# Nanobody substitutions against a bacterial rhodanese domain-containing protein

The target was a rhodanese domain-containing protein from bacteria. Its site combined lysine-rich helical and loop segments, hydrophobic side chains and exposed backbone. All structures and binding outcomes here came from computation, and none was measured.

Target sequence: MKLGYTDVYCFRGGIPEWRSFSYPMVVNEASMKMRIKKLKPKKLAKLMKKTDIFVVDVRPKDFKRDSSFIIGSIHCPLLDLTERYHEFPKDKQIVLTDWAMRQSPLAAKYLINEGYPVIGVLKGGIERWKHDNLPVENR

Starting nanobody: QVQLVESGGGLVQPGRSLRLSCAASGYEVEYLVMAWYRQAPGKQRELVASIYTGGDTKYADSVKGRFTISRDNGKNTVYLQMNSLKPEDTAVYYCNVNRTRYWGQGTQVTVSS

The predicted pose of the binder on its target:
């Protein structure tokens, strides 16, 4: 199943940042009801010290607002997720992030449905992480 | 540093129930995907059940409808309720942080007449 079908649904409730519009598809009620834990930045930072956590940033490739990333995170734009998710480890706990948590919950639900051990999304995204003075690297 | 201690195994007759417990230290089970695995002699370790941080659960087909994974965040403990046990459920049961390197000793479950 292509991410495009899920994208059409998210367009109804999300920000119109997507360039290719997904076509209508049957809405999965179980996925809509899935609860995604939102990890506060300082909680995530503490977890990363104790647990090998794979952080995925799903901001668009051409995101201009900010070029900073959580140290060690992997940049996989949401549009690429369906093609690249098989590269992600299944033996590490996974956290999704973006700029302000608008798209990361969708990515989290997708990966959970594919059997990945996603523990949640970064609450408030990179924006809040930086506001809390947590470390980043520029790319 | 991180320890996962399984308990609650034993010898039971087919059709009976057991509840396994996994006490965690060094981790907060509330924030992690936790899972139960089992390994019978001469076989590979297999996933039995997973519980996600939002409460969603997944099960192996062989245990669906019979086993229930749950979590008590206040006790920092994960459970596996095993009902309608069969001889083929005989194995050492392990809890784990989704196949990470943090394996405990396990707890033996033996289902025999």
């Amino acid at each position: 199943m292509k991410l495009g079908y899920t994208d059409v649904y998210c367009f109804r409730g999300g920000i119109p940042e997507w360039r290719s519009f997904s076509y209508p598809m049957v809405v999965n009620e179980a996925s809509m009801k899935m609860r995604i834990k939102k990890l506060k930045p300082k909680k995530l930072a503490k977890l990363m010290k104790k647990t090998d956590i794979f952080v995925v940033d799903v901001r668009p490739k051409d995101f201009k607002r900010d070029s900073s990333f959580i140290i060690g995170s992997i940049h996989c734009p949401l549009l690429d997720l369906t093609e690249r998710y098989h590269e992600f480890p299944k033996d590490k706990q996974i956290v999704l992030t973006d700029w302000a948590m608008r798209q990361s919950p969708l990515a989290a639900k997708y990966l959970i449905n594919e059997g990945y051990p996603v523990i949640g999304v970064l609450k408030g995204g990179i924006e809040r992480w930086k506001h809390d003075n947590l470390p980043v690297e520029n790319r | 540093q991180v320890q996962l201690v399984e308990s609650g195994g034993g010898l039971v007759q087919p059709g009976r129930s057991l509840r396994l417990s996994c006490a965690a230290s060094g981790y907060e089970v509330e924030y992690l995907v936790m899972a139960w695995y089992r390994q019978a002699p001469g076989k590979q370790r297999e996933l039995v059940a997973s519980i996600y941080t939002g409460g969603d659960t997944k099960y192996a087909d062989s245990v669906k409808g019979r086993f229930t994974i749950s979590r008590d965040n206040g006790k920092n403990t994960v459970y596996l309720q095993m009902n309608s046990l069969k001889p083929e459920d005989t194995a050492v049961y392990y809890c784990n942080v989704n196949r990470t390197r943090y394996w405990g000793q396990g707890t033996q479950v033996t289902v025999s007449s």

Numbering ran sequentially along each chain, without an antibody scheme. At the start, the binder's CDR1 reached target K37, K43 and Q93, CDR2 lay against I112, Y116 and I119, and CDR3 met K90, Q93 and P117. Each design was compared with the parent, the best sequence up to that point.

## E30→D

E30→D was predicted to diminish binding sharply. Binder E30 had formed a salt bridge with target K37, and the variant had no reliable placement. Aspartate kept the charge but was one methylene shorter, so reach probably mattered.

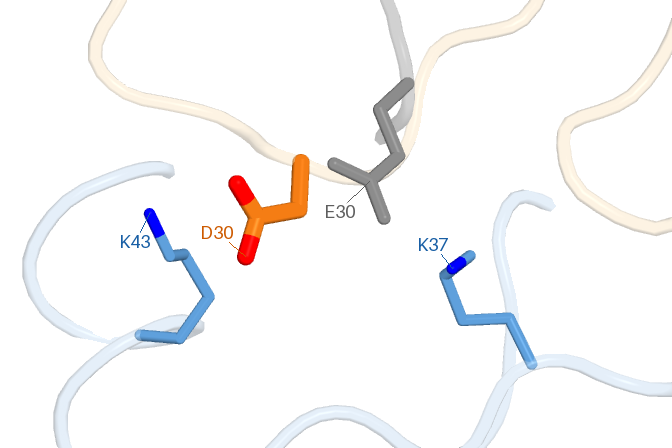
E30→D overlaid on the parent's pose near target K37 and K43, with the old side chain gray, the new one orange and target residues blue. Here and below, any dashes link polar atoms that lie close in one sampled model; only those that persist from model to model count as bonds in the text.

## L32→E/T53→I/Y102→F

A large loss of affinity was expected from L32→E/T53→I/Y102→F. Binder L32 had rested against target Q93, while T53 had contacted K37 and I119 and hydrogen-bonded to the I119 backbone. Binder Y102 had no consistent contact. The added charge or the lost T53 hydroxyl might have explained why no convincing complex emerged, but this design could not separate them.

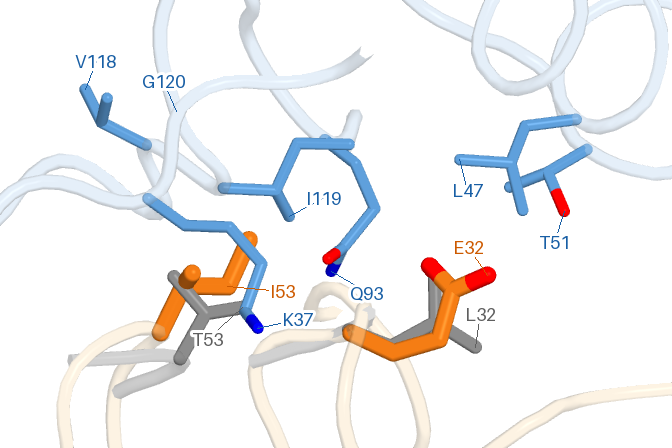
T53→I and L32→E overlaid on the parent's pose near target K37, Q93 and I119.

## Y31→F/L32→F/R99→K

Y31→F/L32→F/R99→K was expected to reduce affinity greatly. Binder Y31 had nestled among target K37, L39, K43 and L47, L32 had met Q93, and R99 had grazed D91. Position 31 lost its hydroxyl and position 32 gained bulk, but with the binding mode unresolved, no single substitution could be blamed.

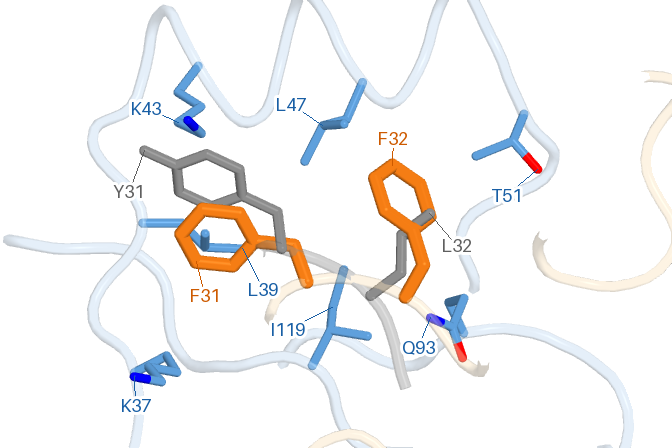
Y31→F and L32→F with target K37, L39, K43, L47 and Q93.

## V97→K

With V97→K, predicted binding fell steeply. The compact binder valine had sat against target Q93, and the variant found no dependable pose. A long, charged lysine may have fitted poorly in that space.

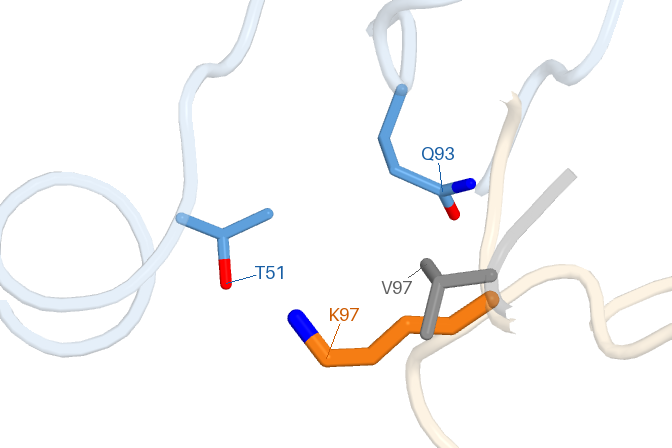
V97→K overlaid on the parent's pose beside target T51 and Q93.

## Y27→W/Y31→H/V33→T

Y27→W/Y31→H/V33→T was predicted to diminish binding severely, leaving the complex uncertain. Binder Y27 had only brushed target T51. V33, however, had covered target P117 and I119 and made a backbone hydrogen bond to Q93. Making both 31 and 33 more polar plausibly weakened hydrophobic packing, although neither change was isolated.

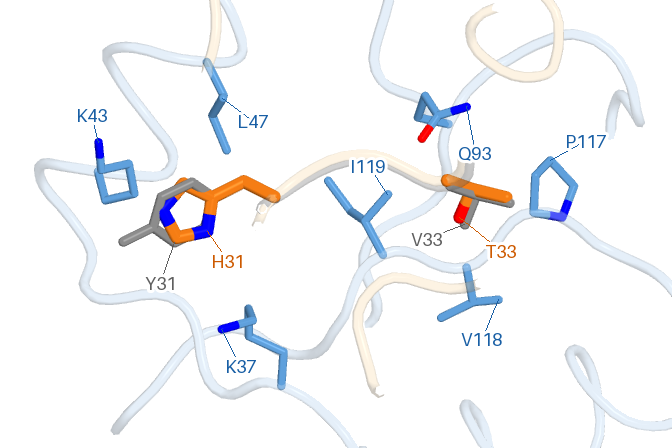
Y31→H and V33→T overlaid on the parent's pose near target K43, L47, P117 and I119.

## Y31→L/G54→Y/R99→N

For Y31→L/G54→Y/R99→N, the expectation was much lower affinity, with no well-defined arrangement. Leucine removed the binder ring beside target L39 and L47, tyrosine added bulk where G54 had skimmed target R35, and asparagine removed a charge near target D91. All three designs replacing Y31 had fared badly, but always with other substitutions present.

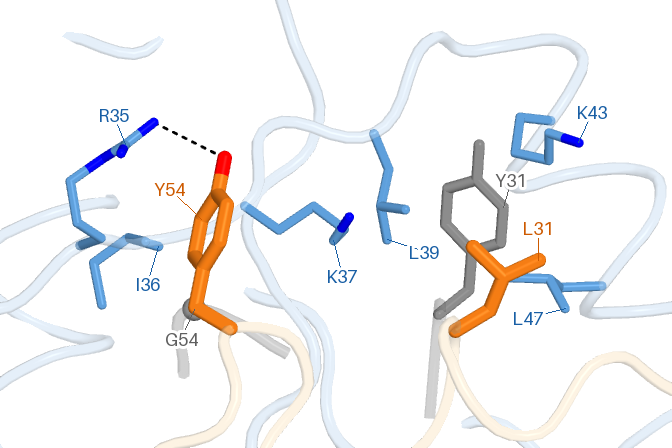
Y31→L and G54→Y with target R35, K37, L39, K43 and L47.

## T100→I

T100→I was expected to reduce affinity substantially. Binder T100 had made only marginal contact with target D91, so the contacts did not explain why the variant lacked a credible pose.

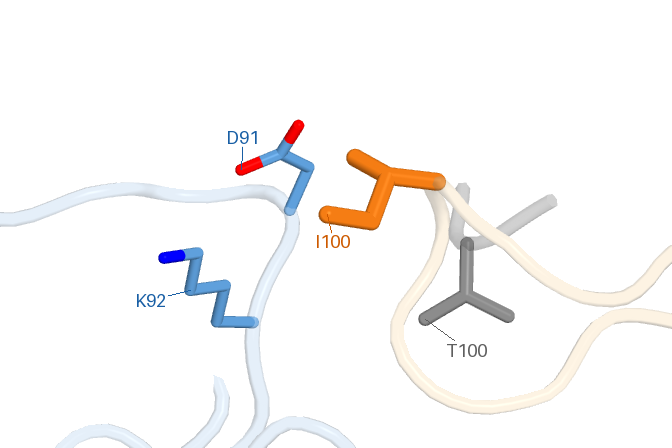
T100→I overlaid on the parent's pose beside target D91 and K92.

## Y27→H/D56→L/K58→R

Y27→H/D56→L/K58→R was predicted to boost binding, and this design became the parent. Where binder Y27 had brushed target T51, histidine lay against K50 and T51, hydrogen-bonding to T51 and the K50 backbone. Binder L56 lightly touched target M34, as aspartate had, and also I112. R58 kept lysine's hydrogen bond to the target I112 backbone and added one to N113, as its guanidinium group offered several donors. Credit could not yet be divided.

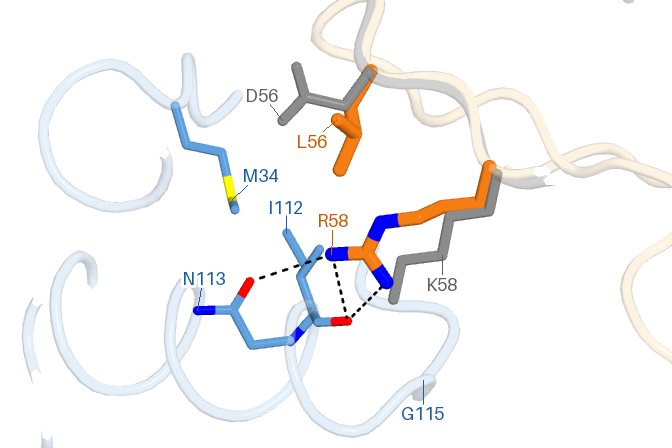
K58→R and D56→L with target M34, I112, N113 and G115.

## R101→Q

Predicted binding dropped heavily with R101→Q, and the nanobody could not be placed with confidence. Binder R101 had held no persistent target contact, so no lost interaction accounted for the result.

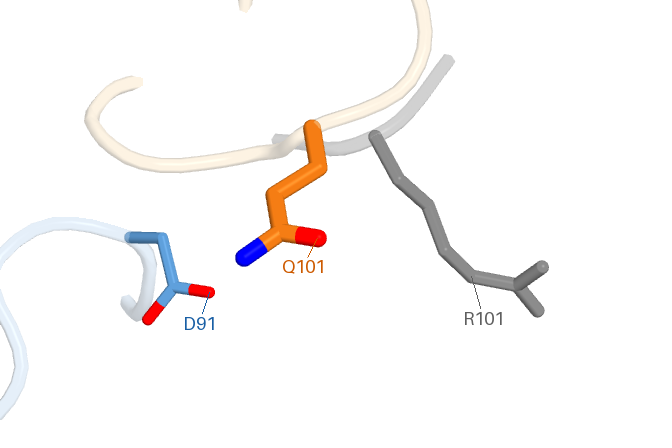
R101→Q overlaid on the parent's pose near target D91.

## Y52→N

Y52→N was expected to reduce affinity markedly. Binder Y52 had spread across target I112 and P117 and hydrogen-bonded to the Y116 backbone. No trustworthy pose remained, probably because asparagine, though able to hydrogen-bond, lacked the ring's reach and nonpolar surface.

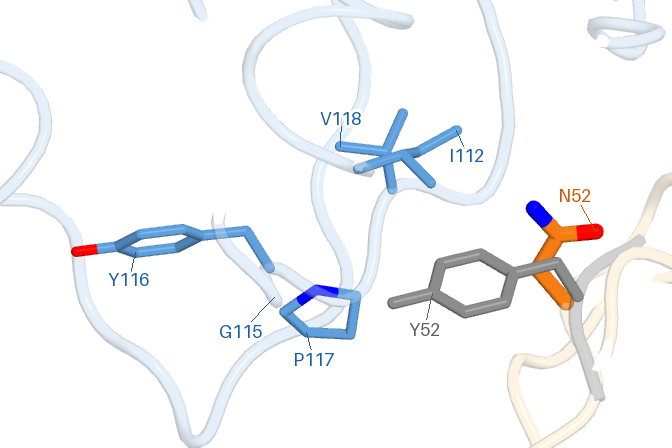
Y52→N overlaid on the parent's pose near target I112, Y116 and P117.

## H27→Y

The reversion H27→Y left predicted affinity about the same, and the parent kept histidine. Binder Y27 merely grazed target K50 and T51, giving up both hydrogen bonds at little apparent cost. The earlier gain therefore probably owed more to L56, R58 or both.

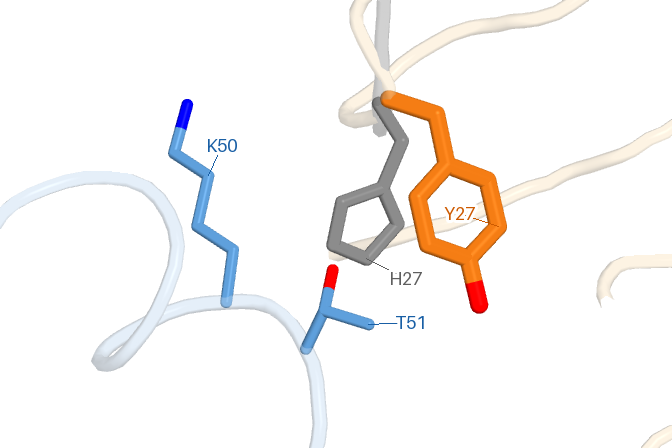
H27→Y beside target K50 and T51.

## R99→K

On its own, R99→K was expected to enhance affinity, and it was carried forward. Arginine had skimmed target D91, whereas lysine lay against P117, whose ring could suit its aliphatic stem.

CDR3 appeared to resettle: binder N98 gained a backbone hydrogen bond to target Q93, T100 met target D52, and R101 formed a salt bridge with that aspartate. Meanwhile, binder H27 and R58 lost their hydrogen bonds to target T51 and N113, respectively, and L32 eased away from Q93. The earlier setback with Y31→F/L32→F/R99→K now seemed more likely to stem from the phenylalanines, though the parent had changed.

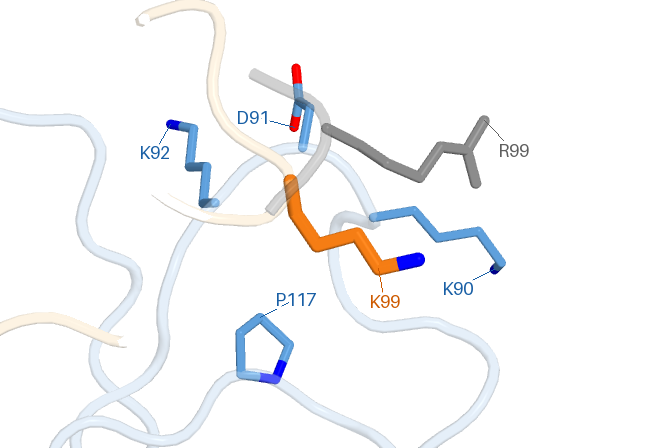
R99→K with target K90, D91, K92 and P117.

## T53→I

T53→I alone was predicted to diminish binding drastically, with no settled pose. Isoleucine retained the branching of binder T53 but had no hydroxyl to offer the target I119 backbone. Losing that bond, or crowding target K37 and I119, was a likely cause. This substitution might also have sufficed to undermine L32→E/T53→I/Y102→F.

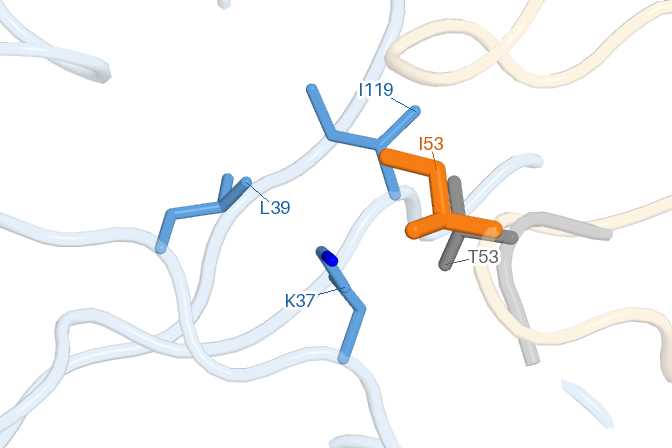
T53→I with target K37, L39 and I119.

## N98→W

Enhanced affinity was expected from N98→W, which produced the next parent. Binder W98 preserved the backbone hydrogen bond to target Q93 and added packing against G115 and P117. Glycine and proline probably offered an accessible surface for the broad indole ring.

Binder K99 also gained a hydrogen bond to the target G115 backbone, and T100 shifted from target D52 to Q93. Binder V33 lost its packing with target I119, and R58 its bond to the I112 backbone.

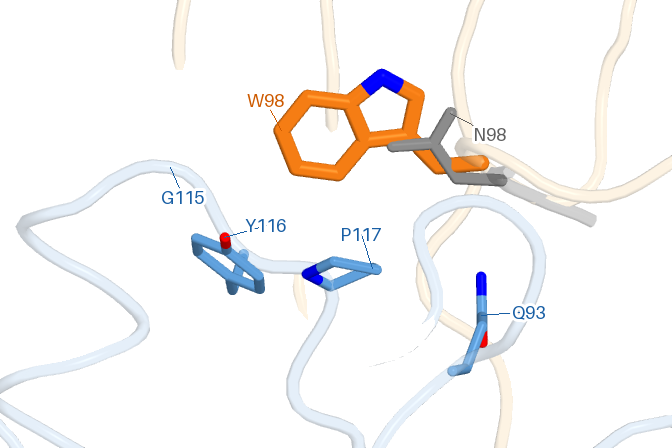
N98→W with target Q93, G115, Y116 and P117.

## L32→I

L32→I made no appreciable difference to predicted binding and was not retained. Both isomers sat loosely by target T51 and Q93. Isoleucine also brushed target I119, and binder V33 regained its packing there, without evident benefit.

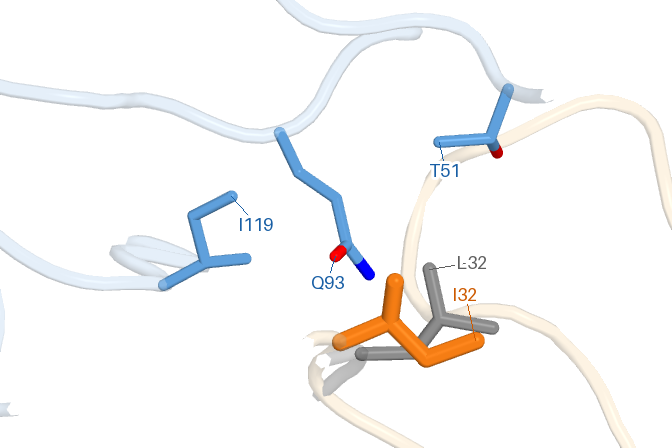
L32→I with target T51, Q93 and I119.

## The resulting nanobody

The best design carried Y27→H/D56→L/K58→R/N98→W/R99→K. It was predicted to bind far better than the starting nanobody, through a confidently modelled interface.

Final sequence: QVQLVESGGGLVQPGRSLRLSCAASGHEVEYLVMAWYRQAPGKQRELVASIYTGGLTRYADSVKGRFTISRDNGKNTVYLQMNSLKPEDTAVYYCNVWKTRYWGQGTQVTVSS

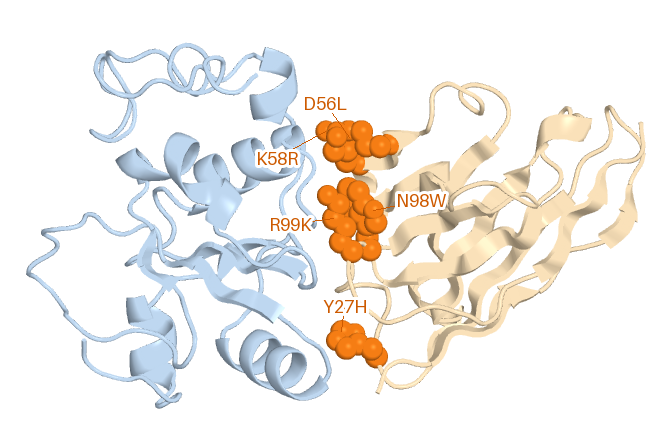
The final complex, with the target pale blue, the binder pale orange and side chains differing from the start as orange spheres.

## What this target wanted

The predictions favored acidic binder residues facing the target's lysines: E28 at K43 and, with glutamate's full reach, E30 at K37. Binder Y31 and V33 supplied packing, although they were only varied in combinations. In CDR2, the preference was for a large aromatic at 52 and a small hydroxyl side chain at 53, both bonding to target backbone. L56 and R58 were favored as a pair, with R58 bonded to target N113 in the final model.

In CDR3, the predictions favored tryptophan at 98 and lysine at 99 over target G115 and P117, compact V97, polar T100 by target Q93, and positive R101 facing target D52. Binder position 27 tolerated histidine or tyrosine, and 32 leucine or isoleucine. The computed outcomes argued against shortening E30, shrinking Y52, placing isoleucine at 53 or 100, charging 97 or neutralizing 101, and against assuming that a residue with little contact was free to change.